The target is large ribosomal subunit protein uL6 from Arthrobacter sp.

Target sequence: MSRIGRLPITVPAGVEVKVDGSVVSVKGSKGELSHTVASPIEVSLEDGTLTVARPNDERASRSLHGLTRTLIANMIQGVTAGYEKKLEIVGTGYRVQAKGSDLEFALGYSHPVNVSAPNGITFAVETPTKLSVSGISKQQVGEVAANIRKLRKPDPYKGKGIRYAGEVIRRKVGKAGK

Starting binder sequence: DEEEEIIEAILAIVQQMYRFYRKMYGDDADDEEFFERLRERYFAEQDDAEFFQELYRRFRARQ

Structure prediction before any mutation:
Amino acid sequence: MSRIGRLPITVPAGVEVKVDGSVVSVKGSKGELSHTVASPIEVSLEDGTLTVARPNDERASRSLHGLTRTLIANMIQGVTAGYEKKLEIVGTGYRVQAKGSDLEFALGYSHPVNVSAPNGITFAVETPTKLSVSGISKQQVGEVAANIRKLRKPDPYKGKGIRYAGEVIRRKVGKAGK
Amino acid sequence: DEEEEIIEAILAIVQQMYRFYRKMYGDDADDEEFFERLRERYFAEQDDAEFFQELYRRFRARQ
């Protein structure tokens, strides 16, 4: 029997957890997040250990229990280590550079494209074609990364544009049949 | 009944995750891949294939 859904969540040093009814709040070095736990799953905190309990071992209860435990674990990771989404730029002349805490992109338009970092988000430029979006909210990091990708979506013929690191771009055969 | 209520709670959470997934991938989204990765990441202890087929069916009907 797998124990992933039954294992307690050890609260790391430096993380404060509060359970108020069905609301679980976590606060760490990087910030604070919360989640409202769906009935009938229950959460309790005891001696630095967060326990997620289910009412029975029926299949639906096991599924909601595992989902809930993982969501809470994700919050703890967010406020301690954080989340990061890496992006890559493909195309001759396409590039990004840091502009203070913001980004400036050259993407083949007649003008540069500037992106400001919203609260809770940090940009990093590793190379002129590799950047990252970091933050404590997995959701916010994903949203900001998606908005950046939309600045120049990958071209289906040559794959030029902004993609997620490791993203597979299905290319169309363009010129070979002419 | 209690199982039905729990399934609805699961689907509500899954629907929120799916909206983020679609926002991230747009036309590149693959619903089957999304659900298989969801199963792997969040439901590791659940190995009832019929249950996940039913969850997927209900998820699809809500789209």

All structures and binding outcomes here come from computation, with none measured by experiment.

What happens when the binder changes I to E at position 13 and M to N at 24, both in helix 1, and F to R at 51 in helix 3?

Prediction: Affinity is expected to fall sharply, and no reliable pose emerges. Binder I13 had rested on target L67, and F51 on target R59, A60 and S63, while M24 had no stable partner. Charges probably suit these packing sites poorly, so the starting binder remains the parent sequence.

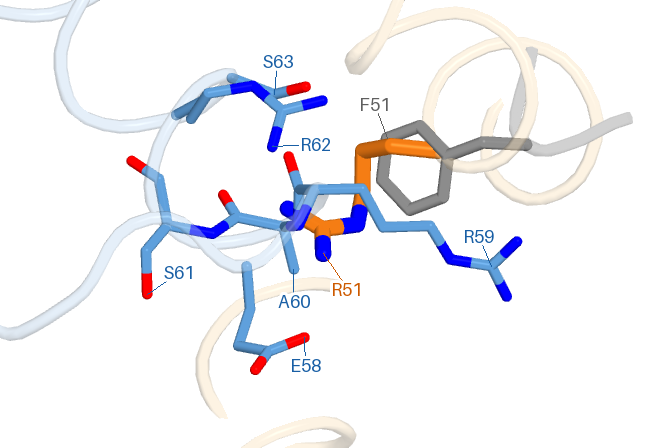
F to R at 51 near target R59, A60 and S63, with the old side chain gray, the new orange and target residues blue. Here and below, any dashes link polar atoms that lie close in one sampled model; the description keeps to bonds found in a majority of the models.

How does the binder fare with F to H at position 20 in helix 1, plus D to Q at 48 and F to V at 51 in helix 3?

Prediction: Affinity is expected to stay similar, so the parent sequence stands. V51 still packs against target R59 and S63, and position 20 had only grazed the target. Q48 loses the salt bridge to R59, but binder E50 forms one, perhaps compensating.

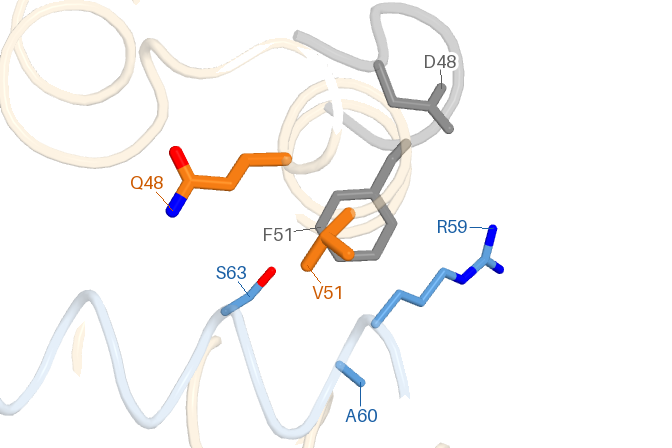
F to V at 51 and D to Q at 48, with target R59, A60 and S63.

Within helix 1, what comes of I to N at position 6, A to F at 9 and I to T at 10?

Prediction: A steep drop in affinity is expected, with no dependable pose. Binder I6 and I10 had covered target L64 and nearby residues. Polar replacements probably weaken that hydrophobic cover, and F9 may crowd the same leucine.

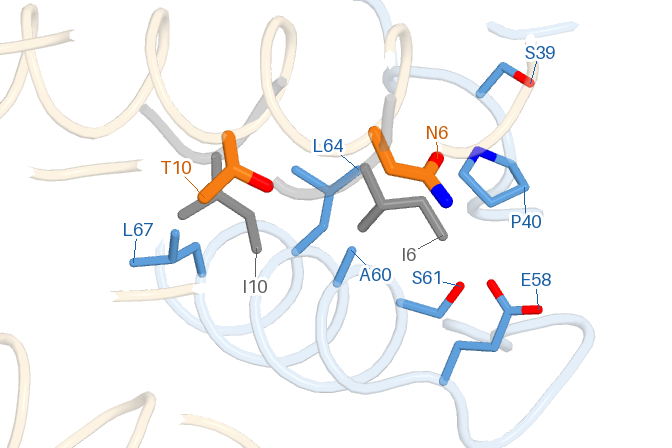
I to N at 6 and I to T at 10, near target P40, A60 and L64.

Suppose the binder takes F to E at position 20 and, in the loop after helix 2, F to N at 43?

Prediction: The pair is expected to reduce affinity greatly. The pose shifts, and neither new residue holds a contact. Binder F43 had lain against target S63 and L67, so losing its ring is the likelier cause.

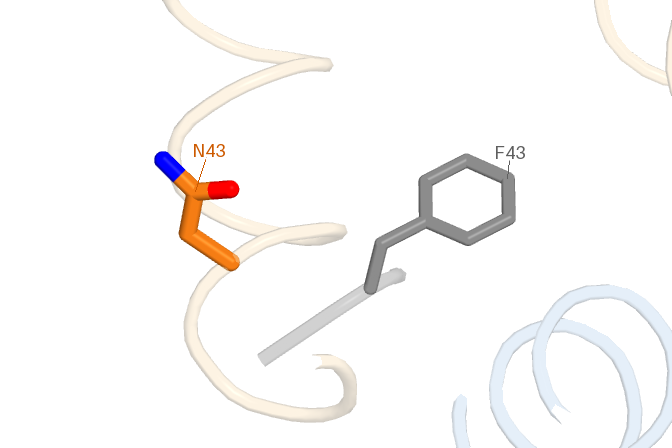
F to N at binder position 43.

What follows from E to D at position 3 and I to D at 13 in helix 1, with D to I at loop position 28?

Prediction: Expected affinity is far lower, and the pose is uncertain. Binder D28 had no lasting contact, but E3 had paired with target R59. Position 13 again puts an acid where isoleucine met target L67, a plausible cause.

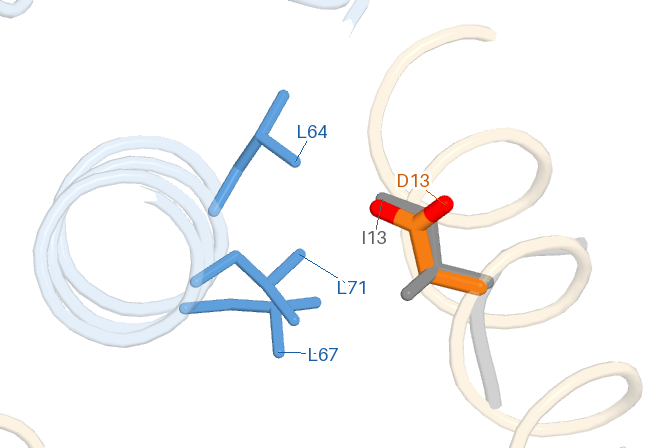
I to D at 13, near target L64, L67 and L71.

And E to Q at position 3, E to K at loop position 45 and D to R at 48?

Prediction: These mutations are expected to reduce affinity. Position 45 stays free of stable contacts, but binder positions 3 and 48 both lose their salt bridges to target R59. Removing three acids probably suits this arginine-bearing surface poorly.

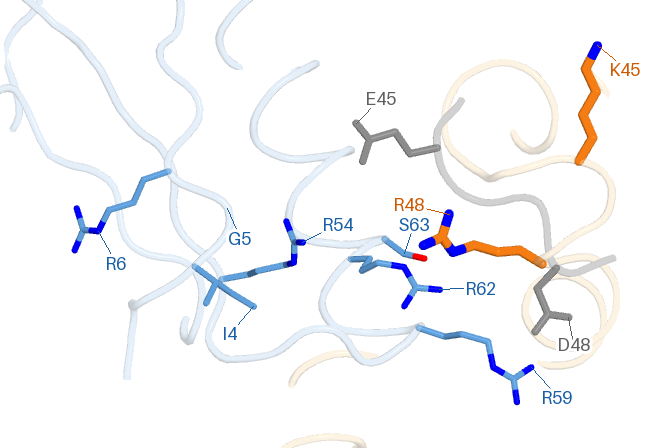
D to R at 48 and E to K at 45, with target R59, R62 and S63.

How does helix 1 respond to M to F at position 17, F to E at 20 and Y to H at 25?

Prediction: The set is expected to enhance affinity and becomes the parent sequence. Binder F17 keeps methionine's contact with target L71 and also reaches Q139. H25 meets target N147, where tyrosine had no steady partner, while E20 holds no contact. The wider footprint may explain the gain, though no mutation is tested alone.

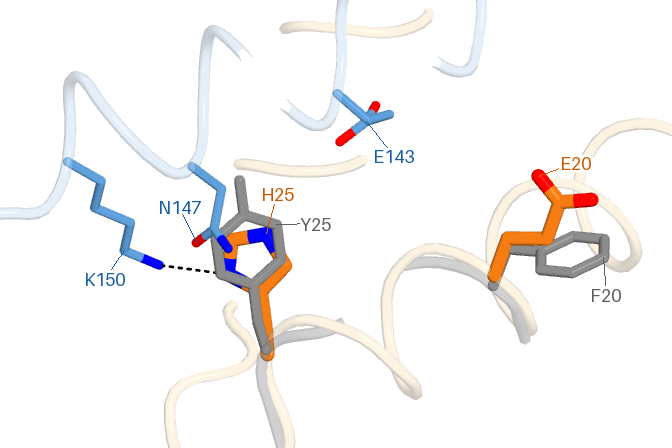
Y to H at 25 and F to E at 20, with target E143, N147 and K150.

In helix 3, what is the effect of D to W at position 48, F to Q at 51 and F to N at 52?

Prediction: Affinity is expected to suffer heavily. W48 trades the salt bridge with target R59 for contact with S63, Q51 keeps only R59, and N52 loses a marginal contact. Binder F43 and Q46 also release target S63, suggesting disturbed local packing.

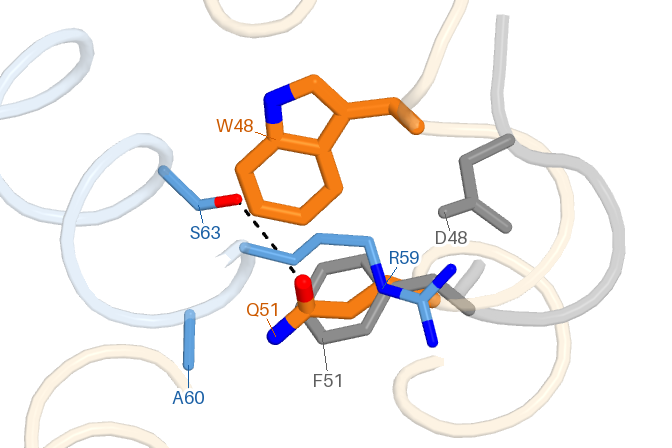
F to Q at 51 and D to W at 48, with target R59, A60 and S63.

What about two loop mutations, D to Y at position 28 and F to T at 43?

Prediction: A large loss of affinity is expected. Y28 packs against target K150 in place of a backbone hydrogen bond, while T43 gives up target S63 and L67. As with asparagine at 43, the pose moves, suggesting that phenylalanine helps seat the binder.

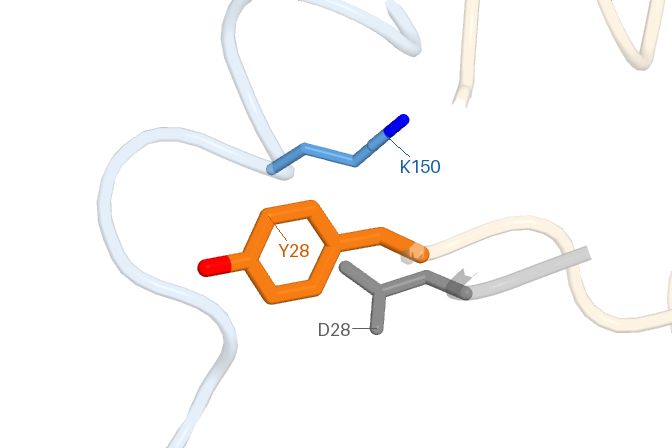
D to Y at 28, with target K150.

Does helix 1 behave differently with E to Y at position 2 and M to S at 24?

Prediction: Little change in affinity is expected, and the parent sequence stays. Y2 packs against target P40 and P55, which glutamate only brushed. S24 exchanges packing on target E143 and V144 for a backbone hydrogen bond to N147, so gains and losses may cancel.

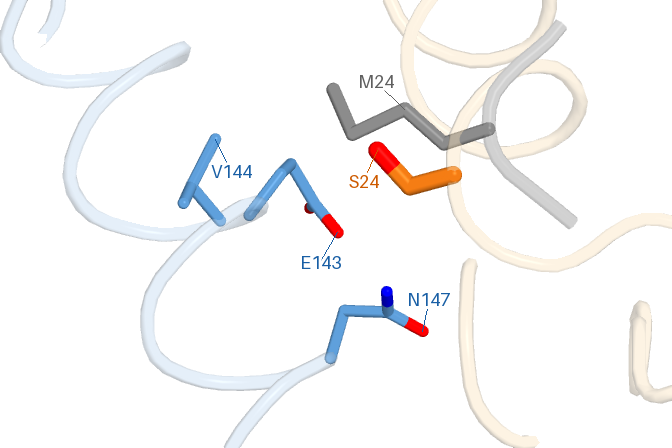
M to S at 24, with target E143, V144 and N147.

Where do I to M at position 13 and Y to A at 21 in helix 1 lead, together with R to Q at 37 in helix 2?

Prediction: Lower affinity is expected. M13 still meets target L67, and position 21 barely reaches the target before or after. The clearest loss is the salt bridge from binder R37 to target E143, which neutral glutamine cannot form.

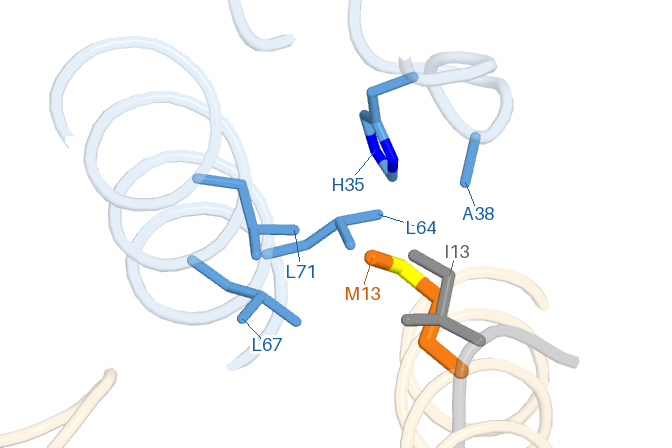
I to M at 13, near target L64, L67 and L71.

What if the binder carries E to D at position 2, I to W at 10 and, in helix 3, Q to L at 46?

Prediction: The trio is expected to reduce affinity severely, leaving no trustworthy pose. Binder E2 was peripheral, but tryptophan may be too bulky for the place I10 filled against target S63 and L64. Leucine also cannot reproduce the side-chain hydrogen bonding of Q46 at S63.

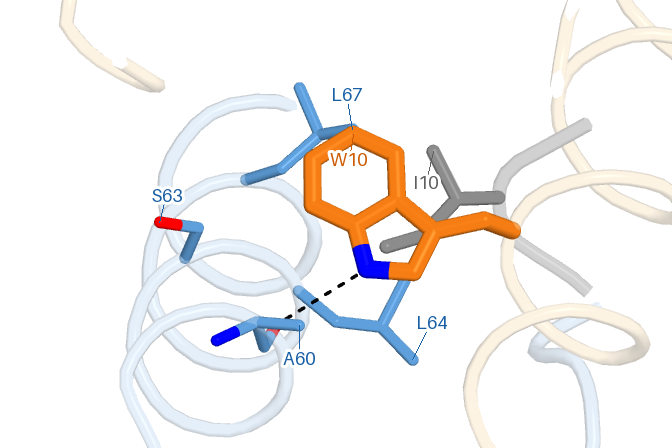
I to W at 10, near target S63, L64 and L67.

How do E to K at position 3, M to S at 24 and, in helix 2, Y to I at 42 turn out?

Prediction: Much weaker binding is expected, without a credible pose. Binder Y42 had spanned target L67, T70 and L71 and hydrogen-bonded to Q139, and isoleucine lacks both ring and hydroxyl. S24 was tolerated earlier, so suspicion falls on I42, or on K3 being repelled by target R59.

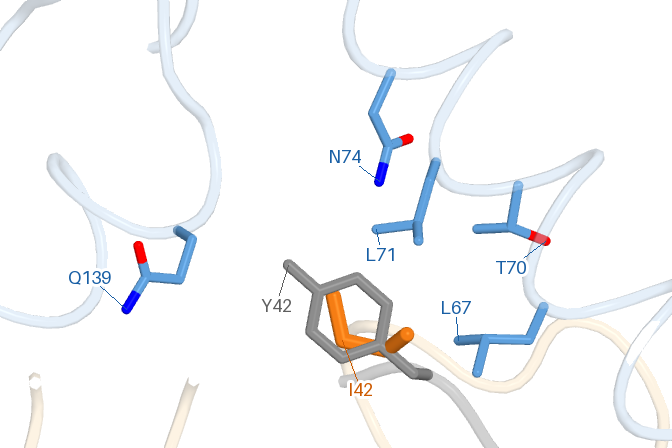
Y to I at 42, with target L67, T70, L71 and Q139.

What results from E to S at position 4 and Y to N at 21 in helix 1, plus F to L at 51?

Prediction: Affinity is expected to rise, making this the parent sequence. Position 4 has no stable contact, N21 settles against target E143, and L51 keeps only R59 of phenylalanine's partners. Binder E3 and E50 gain salt bridges to target R59, but other contacts vanish, so the cause is unclear.

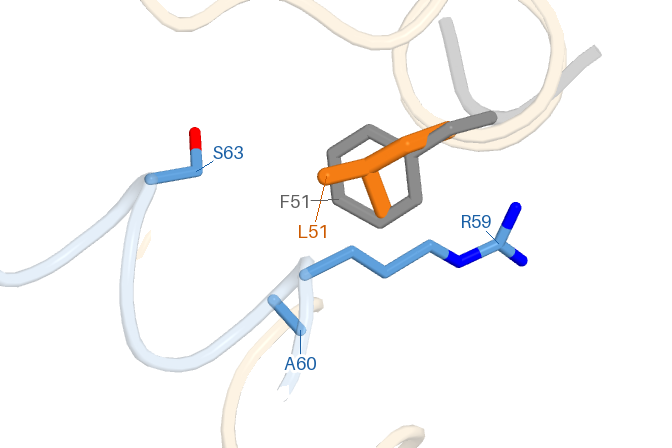
F to L at 51, with target R59, A60 and S63.

Consider E to T at position 2, D to Y at 28 and R to N at 41 in helix 2: what changes?

Prediction: Affinity is expected to hold roughly steady, and the parent sequence is kept. Binder T2 loses faint contacts, Y28 only skims target K150, and N41 gives up bonds to target Q139 and E143. The contacts do not explain why this costs so little.

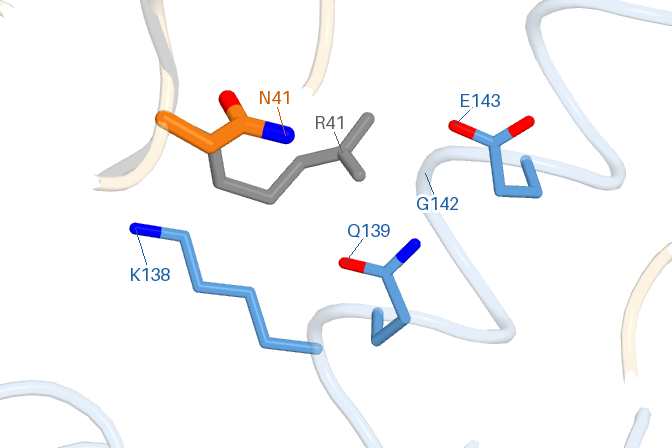
R to N at 41, with target Q139, G142 and E143.

What do E to S at loop position 45 and L to I at 51 do?

Prediction: Together they are expected to enhance affinity, and both are kept. Position 45 still lacks a stable contact, while I51 extends from target R59 to A60 and S63, perhaps because its branching fits better. Binder D47 gains a salt bridge to target R62, and D48 switches from R59 to S63.

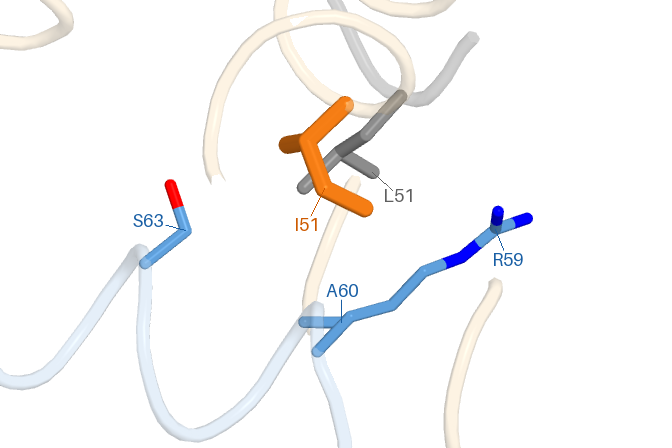
L to I at 51, with target R59, A60 and S63.

This design is the best overall, with predicted affinity far above that of the start: DEESEIIEAILAIVQQFYRENRKMHGDDADDEEFFERLRERYFASQDDAEIFQELYRRFRARQ

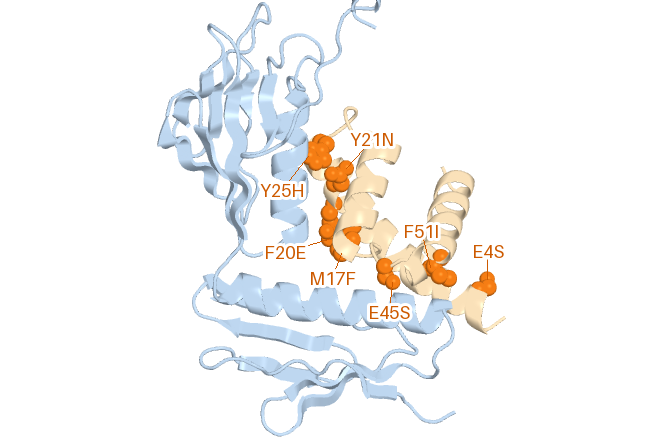
The final complex, with the target pale blue, the binder pale orange and side chains that differ from the start as orange spheres.

The predictions favor a hydrophobic core over target L64, L67 and L71: isoleucines at binder positions 6, 10 and 13, and aromatics at 17, 42 and 43. Position 51 suits a nonpolar side chain against target R59, A60 and S63, with isoleucine in the best design. Around this core, they favor binder acids at 3, 47 and 50 facing target R59 and R62, R37 facing E143, and H25 meeting N147, while positions 2, 24, 28 and 41 look more forgiving. Although mutations always came in groups, the predictions argue against polar or charged residues in the core, extra bulk at 10, losing the rings at 42 or 43, and positive charge near target R59.